# A nanobody against an SLH domain-containing protein from Cytobacillus

The starting design is a 112-residue nanobody that sits against a largely helical surface of an SLH domain-containing protein from Cytobacillus. The target sequence may represent just one domain of that protein. All structures and outcomes here come from computation, and no affinity has been measured.

Target sequence: MKKLFLNMISIISFAPFITQVTQADVTNNLRKLKDYSWFNAYLQNEIYRNLIIHNVRVRNVIGEFNEKRFNHGSYQKKMDKKLNTVLLNEEIRTNV

Starting nanobody: EVQLVESGGGLVQAGGSLRLSCVASGITLSTLFNAWYRQPPGNERDWVATIGRVTTLYADSVKGRFTVSRDNAKNTLYLQMNSLEPEDTATYYCWDGDSRIWGQGTLVTVSS

Co-folded model of the target and the binder:
């Protein structure tokens, strides 16, 4: 019998929280990054633009970028490398 | 006519080196995605190396031994292969990501 106090699964209450990337995170980062020339270079290429728009793995990488650091040159280099890497991996994975 | 032409393959002893070239004609090689693949005799095609805009990636089996490079002025993709092993025996193909075309292949045979 279930009562108003309910049988609660305490495991759910103590489950470790995993950082999530939301569509809002991705959309916010895309809007801000499009003003940087290195990022715009990816958007000018049809193949990369298509992956950025549609590919979940690529979009997750973009959403994980820390917007507070976007204007730091060293961080921009790290973002460029990470984005290029995931784009290349996705092309490799689909080009059997 | 659009094509990629590989060259530089041949017979080499284990431990040796070869440099493969892939010359594009009728197109400009992508600055975003070019790759080398290989097909060992009787086996499926395997990825070897990829050169992108700012990074390169290598299959674990060739990392540290092979180097991919691109000379845009010569419209040519290169693969420098050092410390060759018999397991590297294959037909090597270049790939251009913008045009999505393959070269005809160049055979590399590594003897023990």
């Amino acid at each position: 019998m279930k009562k108003l106090f309910l049988n609660m699964i305490s495991i759910i209450s103590f489950a470790p929280f995993i950082t999530q990337v939301t569509q809002a995170d991705v959309t916010n980062n895309l809007r801000k990054l499009k003003d940087y020339s290195w990022f715009n270079a990816y958007l000018q290429n049809e193949i990369y633009r298509n992956l950025i728009i549609h590919n979940v793995r690529v979009r997750n990488v973009i959403g994980e970028f820390n917007e507070k650091r976007f204007n730091h040159g060293s961080y921009q280099k790290k973002m460029d490398k990470k984005l290029n890497t995931v784009l290349l991996n996705e092309e490799i994975r689909t080009n059997v | 006519e659009v094509q990629l032409v590989e060259s530089g393959g041949g017979l080499v002893q284990a431990g040796g080196s070869l440099r493969l070239s892939c010359v594009a004609s009728g197109i400009t090689l992508s600055t975003l995605f070019n790759a080398w693949y290989r097909q060992p005799p009787g086996n499926e095609r395997d990825w070897v190396a990829t050169i992108g805009r700012v990074t390169t990636l290598y299959a674990d089996s060739v990392k540290g031994r092979f180097t991919v490079s691109r000379d845009n002025a010569k419209n040519t993709l290169y693969l420098q292969m050092n410390s060759l092993e018999p397991e590297d025996t294959a037909t090597y193909y270049c790939w251009d990501g913008d045009s999505r075309i393959w070269g005809q292949g160049t055979l590399v045979t590594v003897s023990s």

Residues are numbered sequentially along each chain, without an antibody numbering scheme.

In the nanobody's CDR1, L32 rests against target N45 and Y48, and F33 against target L88 and E91. In CDR2, R53 reaches target Y42 and D80, the backbone of residues 53 to 55 hydrogen-bonds to target N84, and T50 and L57 cover target L88. Framework W47 lies on target I92. Framework Y37 and CDR3's W95 meet target N95, while the nanobody's R100 forms a salt bridge with target E91.

Each variant is made from, and compared with, the current lead, which is initially this design.

## G to F at position 52

Changing G to F at position 52 is computed to be strongly unfavorable. This CDR2 glycine only grazes target N84 and L88, and with phenylalanine the complex cannot be modelled reliably. A large ring may not fit so close to the backbone segment that hydrogen-bonds to N84.

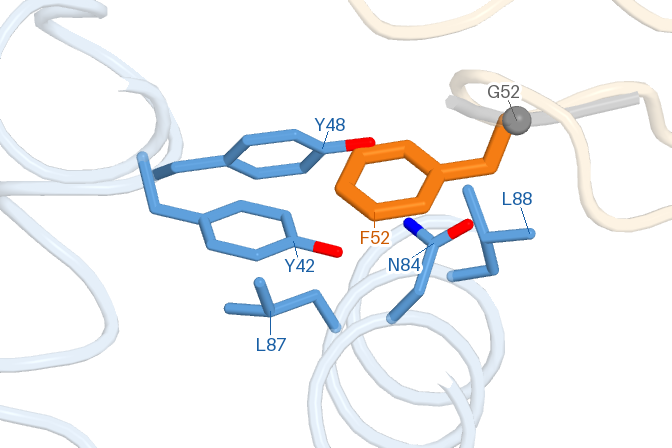
G to F at position 52, overlaid on the earlier pose near target Y42, Y48, N84, L87 and L88, with the old residue gray, the new one orange and target residues blue. Each close-up shows one of several predicted models, with close polar atoms joined by dashes; the text goes by what most predictions agree on, which may be fewer bonds.

## F to Y at position 33 and G to A at position 52

With F to Y at position 33 and G to A at position 52, the modelled interface deteriorates sharply. No dependable pose remains. Tyrosine adds a hydroxyl to the ring that lay on target L88 and E91, and alanine adds a methyl beside target N84. Both additions are small, and either could be responsible.

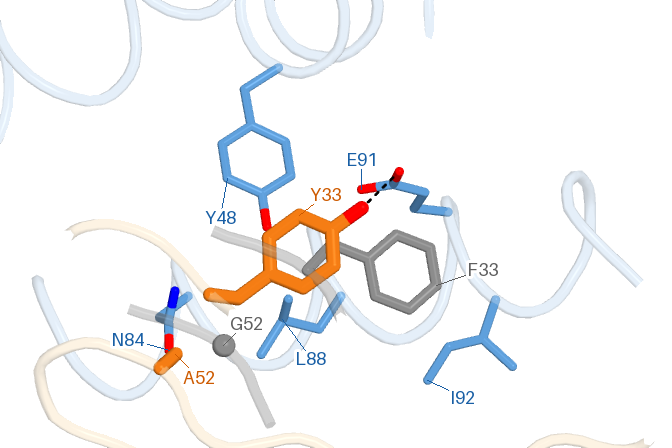
F to Y at position 33 and G to A at position 52, with target Y48, N84, L88, E91 and I92.

## R to L at position 53

Replacing R with L at position 53 is predicted to weaken binding greatly. The arginine lies against target Y42, hydrogen-bonds to it and forms a salt bridge with target D80. Leucine is shorter and can make neither polar interaction, which plausibly explains why the variant has no well-defined placement.

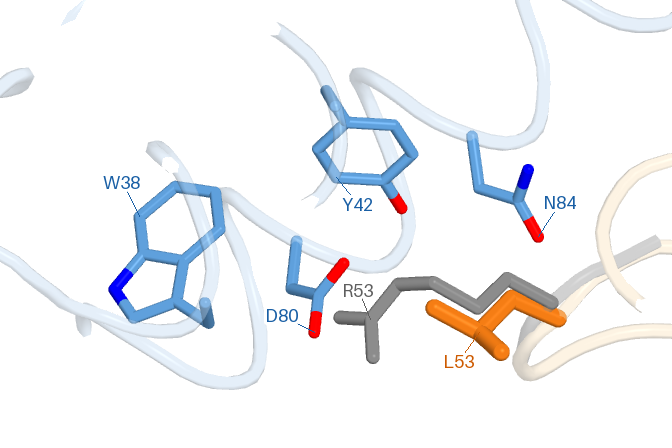
R to L at position 53, overlaid on the earlier pose near target W38, Y42, D80 and N84.

## L to F at position 57 and D to L at position 98

Together, L to F at position 57 and D to L at position 98 are computed to be highly unfavorable. The first enlarges a CDR2 side chain resting on target L88. The second removes a CDR3 charge at the fringe of target N45 and I47. Added hydrophobic surface brings no benefit here, but the pose is too uncertain to show which substitution does the harm.

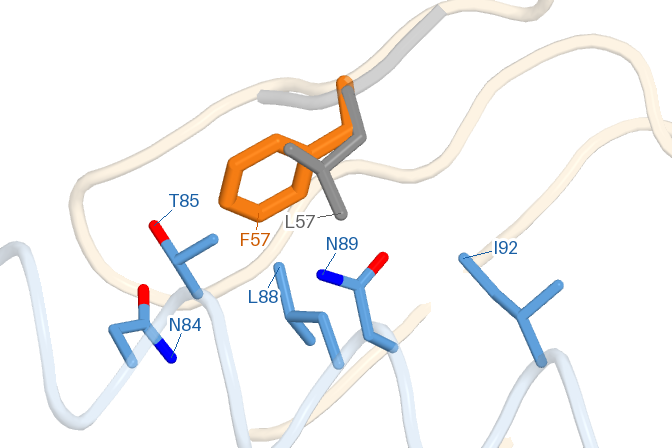
L to F at position 57, overlaid on the earlier pose near target N84, T85, L88, N89 and I92.

## G to S at position 52 and W to T at position 95

The modelled interface deteriorates markedly on changing G to S at position 52 and W to T at position 95. Serine places a side chain next to target N84 and L88, while threonine removes the broad ring that lay against target N95. Crowding at one site or lost packing at the other could account for the unreliable pose.

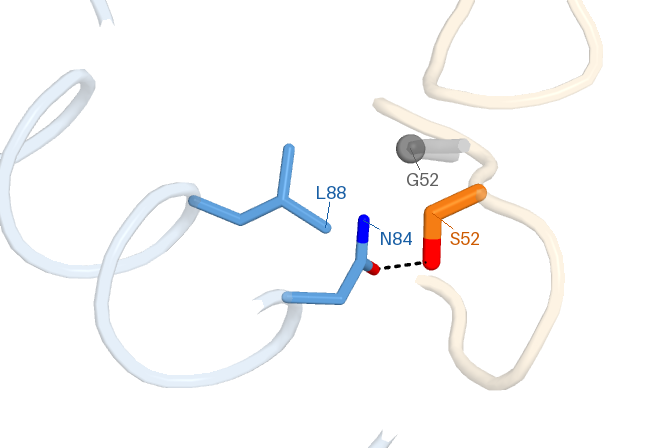
G to S at position 52, with target N84 and L88.

## G to D at position 52

On its own, G to D at position 52 is predicted to weaken binding severely. Aspartate brings a charge close to the hydrophobic target L88, and no trustworthy pose emerges. Since the chemically very different phenylalanine fares similarly, the position probably needs glycine's small size or backbone freedom.

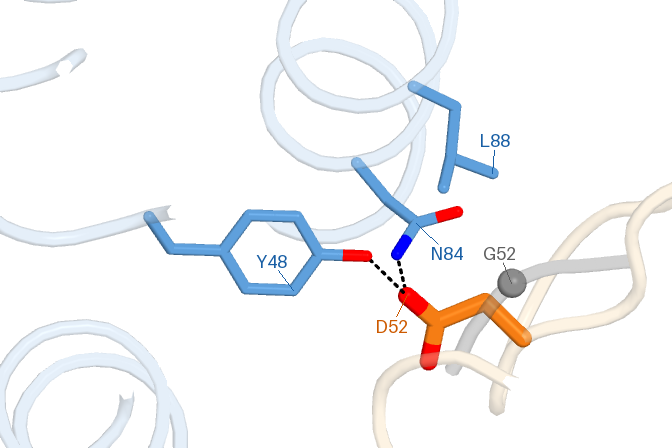
G to D at position 52, with target Y48, N84 and L88.

## G to P at position 52 and L to R at position 57

Combining G to P at position 52 with L to R at position 57 is computed to be very unfavorable. Proline constrains the CDR2 backbone near target N84, and arginine puts a charge where leucine covered target L88. Either might explain why the model cannot settle on a pose. The starting design remains the current lead.

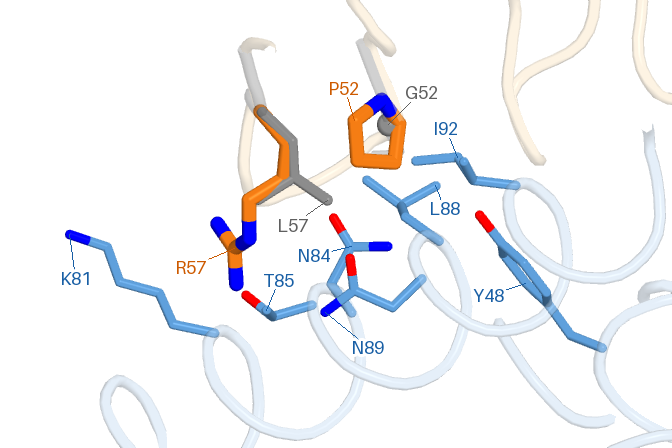
G to P at position 52 and L to R at position 57, overlaid on the earlier pose near target Y48, K81, N84, T85, L88 and I92.

## F to Q at position 33

The modelled interface improves with F to Q at position 33. Phenylalanine contacted target L88 and E91, whereas glutamine keeps E91 and meets Y48 instead of L88. A flexible, polar side chain may suit this partly polar spot, although no new hydrogen bond appears to explain the gain. This variant becomes the current lead.

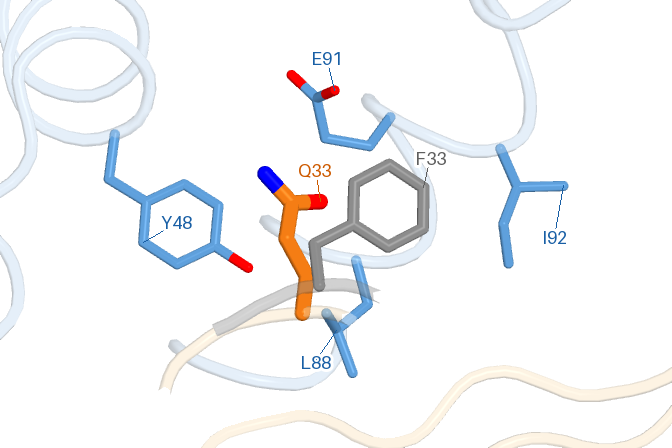
F to Q at position 33, with target Y48, L88, E91 and I92.

## L to F at position 32 and W to Y at position 95

Introducing L to F at position 32 and W to Y at position 95 is predicted to strengthen binding. F32 keeps leucine's packing against target N45 and Y48, though the backbone hydrogen bond to Y48 is absent in this model. The nanobody's Y95 still lies against target N95, and now hydrogen-bonds to it and to target E91, as a hydroxyl-bearing ring is well equipped to do.

Nearby, the nanobody's R45 gains a hydrogen bond to the backbone of target N95, and its Q33 shifts from target Y48 to L88. The new polar contacts may help, but neither substitution can be credited separately. Both are carried into the current lead.

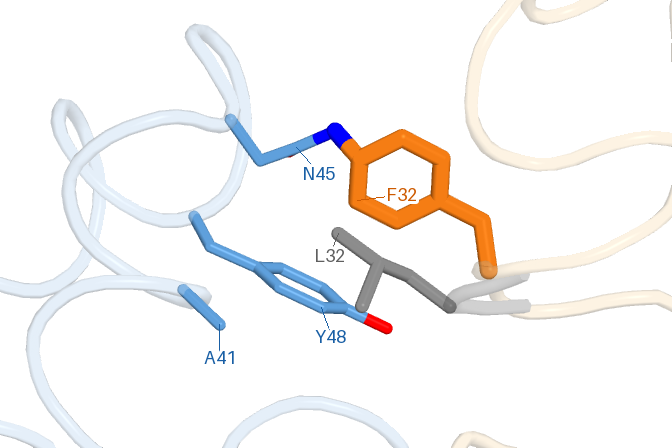
L to F at position 32, with target A41, N45 and Y48.

## Q to F at position 33 and D to G at position 98

Changing Q to F at position 33 and D to G at position 98 is computed to be unfavorable. The restored ring adds target I92 to the contacts with L88 and E91. Glycine, however, gives up the hydrogen bond that D98 makes to target N45 in the current lead. The nanobody also loses hydrogen bonds from Y37 and R45 to target N95, and from R53 to target Y42. These polar losses may outweigh the extra packing, and the current lead stands.

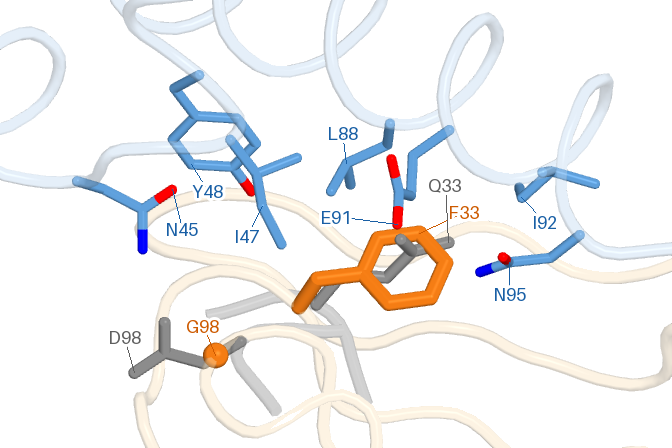
Q to F at position 33 and D to G at position 98, with target N45, I47, Y48, L88, E91, I92 and N95.

## R to W at position 53

With R to W at position 53, the modelled interface deteriorates drastically, leaving no credible pose. Tryptophan could in principle stack on target Y42, but it cannot replace the salt bridge to target D80. Its rigid bulk may also fit poorly where the slender arginine lay.

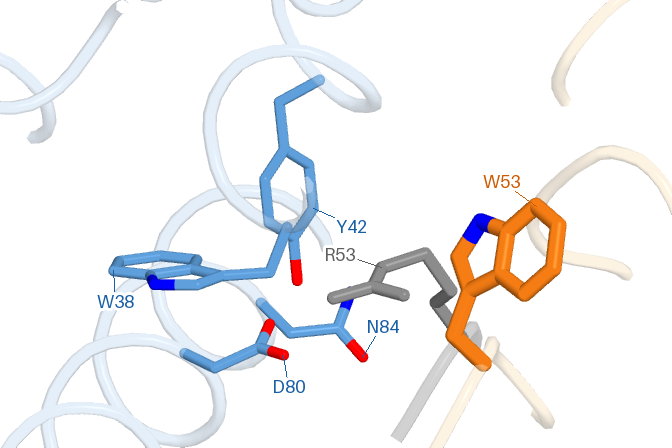
R to W at position 53, overlaid on the earlier pose near target W38, Y42, D80 and N84.

## G to D at position 97

A change from G to D at position 97 is predicted to weaken binding substantially. This CDR3 glycine only brushes target I47, so lost contacts do not explain why the pose becomes uncertain. Aspartate may distort the loop or bring a negative charge too near target E91.

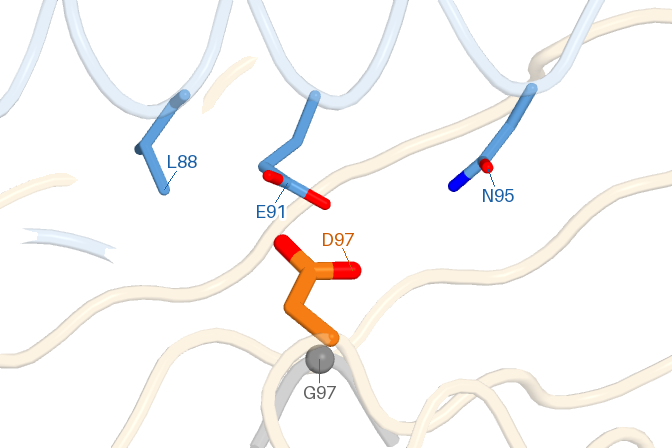
G to D at position 97, overlaid on the earlier pose near target L88, E91 and N95.

## Y to N at position 95 and D to E at position 98

The pairing of Y to N at position 95 and D to E at position 98 is computed to be strongly unfavorable. Asparagine remains polar but lacks the reach and ring with which tyrosine engaged target E91 and N95. Glutamate keeps the charge but lengthens the side chain that hydrogen-bonded to target N45. Geometry may matter at either site, though without a reliable pose this is conjecture.

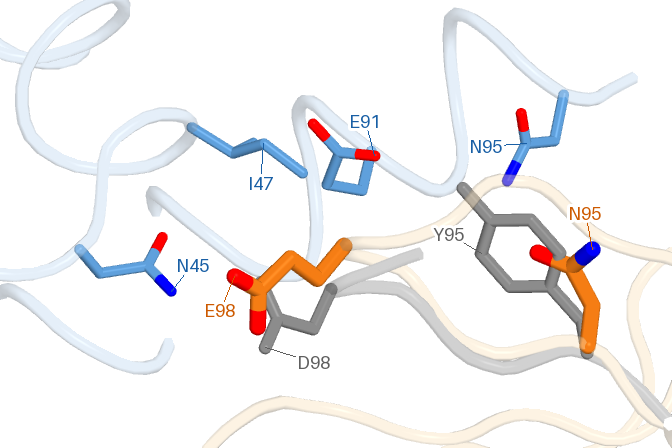
Y to N at position 95 and D to E at position 98, with target N45, I47, E91 and N95.

## Q to F at position 33 and N to T at position 34

Making Q to F at position 33 together with N to T at position 34 improves the modelled interface. F33 again extends its packing to target I92 alongside L88 and E91. Neither residue at position 34 touches the target consistently, so any effect there is presumably indirect, perhaps through the shape of CDR1.

The gain comes even though the nanobody's Y37 leaves target V96, and its R45 and Y95 lose hydrogen bonds to target N95. Phenylalanine at 33 has now fared differently alongside different substitutions, suggesting that its value depends on context. Both changes enter the current lead.

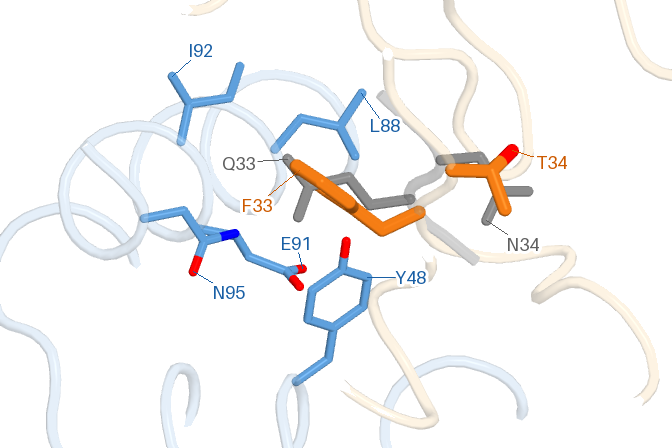
Q to F at position 33 and N to T at position 34, with target Y48, L88, E91, I92 and N95.

## R to M at position 53

Substituting R with M at position 53 is predicted to weaken binding greatly. In the current lead, arginine lies across target A41 and Y42 while keeping its polar links to Y42 and D80. Methionine is also long and flexible, yet gives no convincing pose. Taken with leucine and tryptophan, this points to arginine's charged, hydrogen-bonding tip as the important feature.

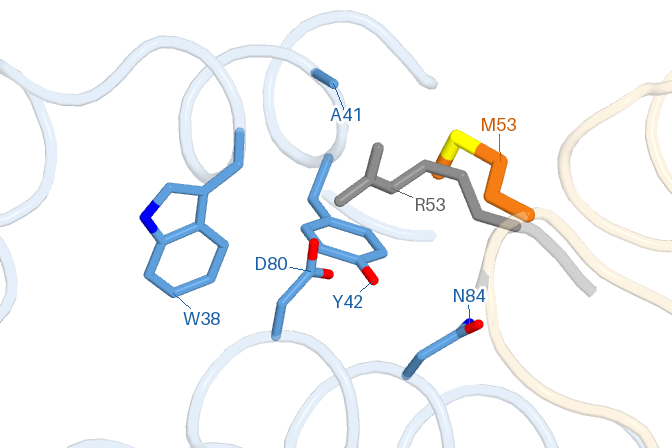
R to M at position 53, overlaid on the earlier pose near target W38, A41, Y42, D80 and N84.

## F to I at position 32 and T to V at position 55

The modelled interface deteriorates with F to I at position 32 and T to V at position 55. In the current lead, F32 spans target A41, Y42, N45 and Y48, with a backbone hydrogen bond to Y48. Isoleucine keeps that bond but packs only against N45 and Y48. V55 preserves threonine's contacts with target N84 and, along with the nanobody's V54, gains contact with target K81. Reduced coverage at 32 is a plausible cause, though the loss of threonine's hydroxyl may contribute. Neither substitution is kept.

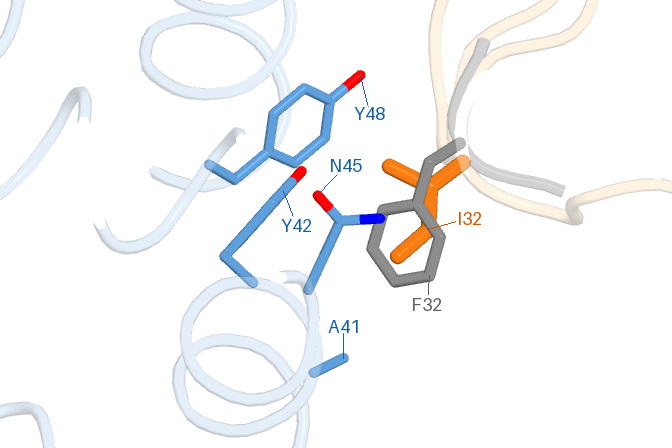
F to I at position 32, with target A41, Y42, N45 and Y48.

## The resulting design

The best design carries L to F at position 32, N to T at position 34 and W to Y at position 95, with position 33 back at its original phenylalanine. Its interface is modelled with confidence and is computed to be far more favorable than the starting one.

Final nanobody: EVQLVESGGGLVQAGGSLRLSCVASGITLSTFFTAWYRQPPGNERDWVATIGRVTTLYADSVKGRFTVSRDNAKNTLYLQMNSLEPEDTATYYCYDGDSRIWGQGTLVTVSS

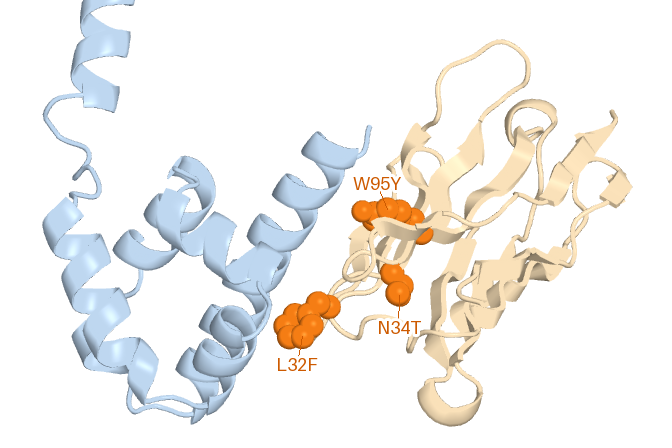
The whole final complex, with the target pale blue, the nanobody pale orange and the side chains that differ from the start shown as orange spheres.

## What this target wants from a binder

The predictions favor a CDR2 with arginine at 53 to engage target Y42 and D80, glycine at 52, and a backbone at 53 to 55 that hydrogen-bonds to target N84. The hydrophobic patch of target L88 and I92 is covered by the nanobody's F33, W47, T50 and L57. Position 33 also accepts glutamine, and the favored phenylalanine comes paired with threonine at 34.

The best-ranked model uses an aromatic ring at 32 to span target A41, Y42, N45 and Y48. It places tyrosines at 37 and 95 against target N95, and aspartate at 98 to hydrogen-bond with target N45. R100, initially paired with target E91, ends up against target I47.

The predictions argue most clearly against adding a side chain at 52, replacing R53 with a hydrophobic residue, or putting aspartate in place of G97. Smaller side chains at 32 and 95, and replacements of L57 or D98, also look risky, although that evidence comes only from paired substitutions.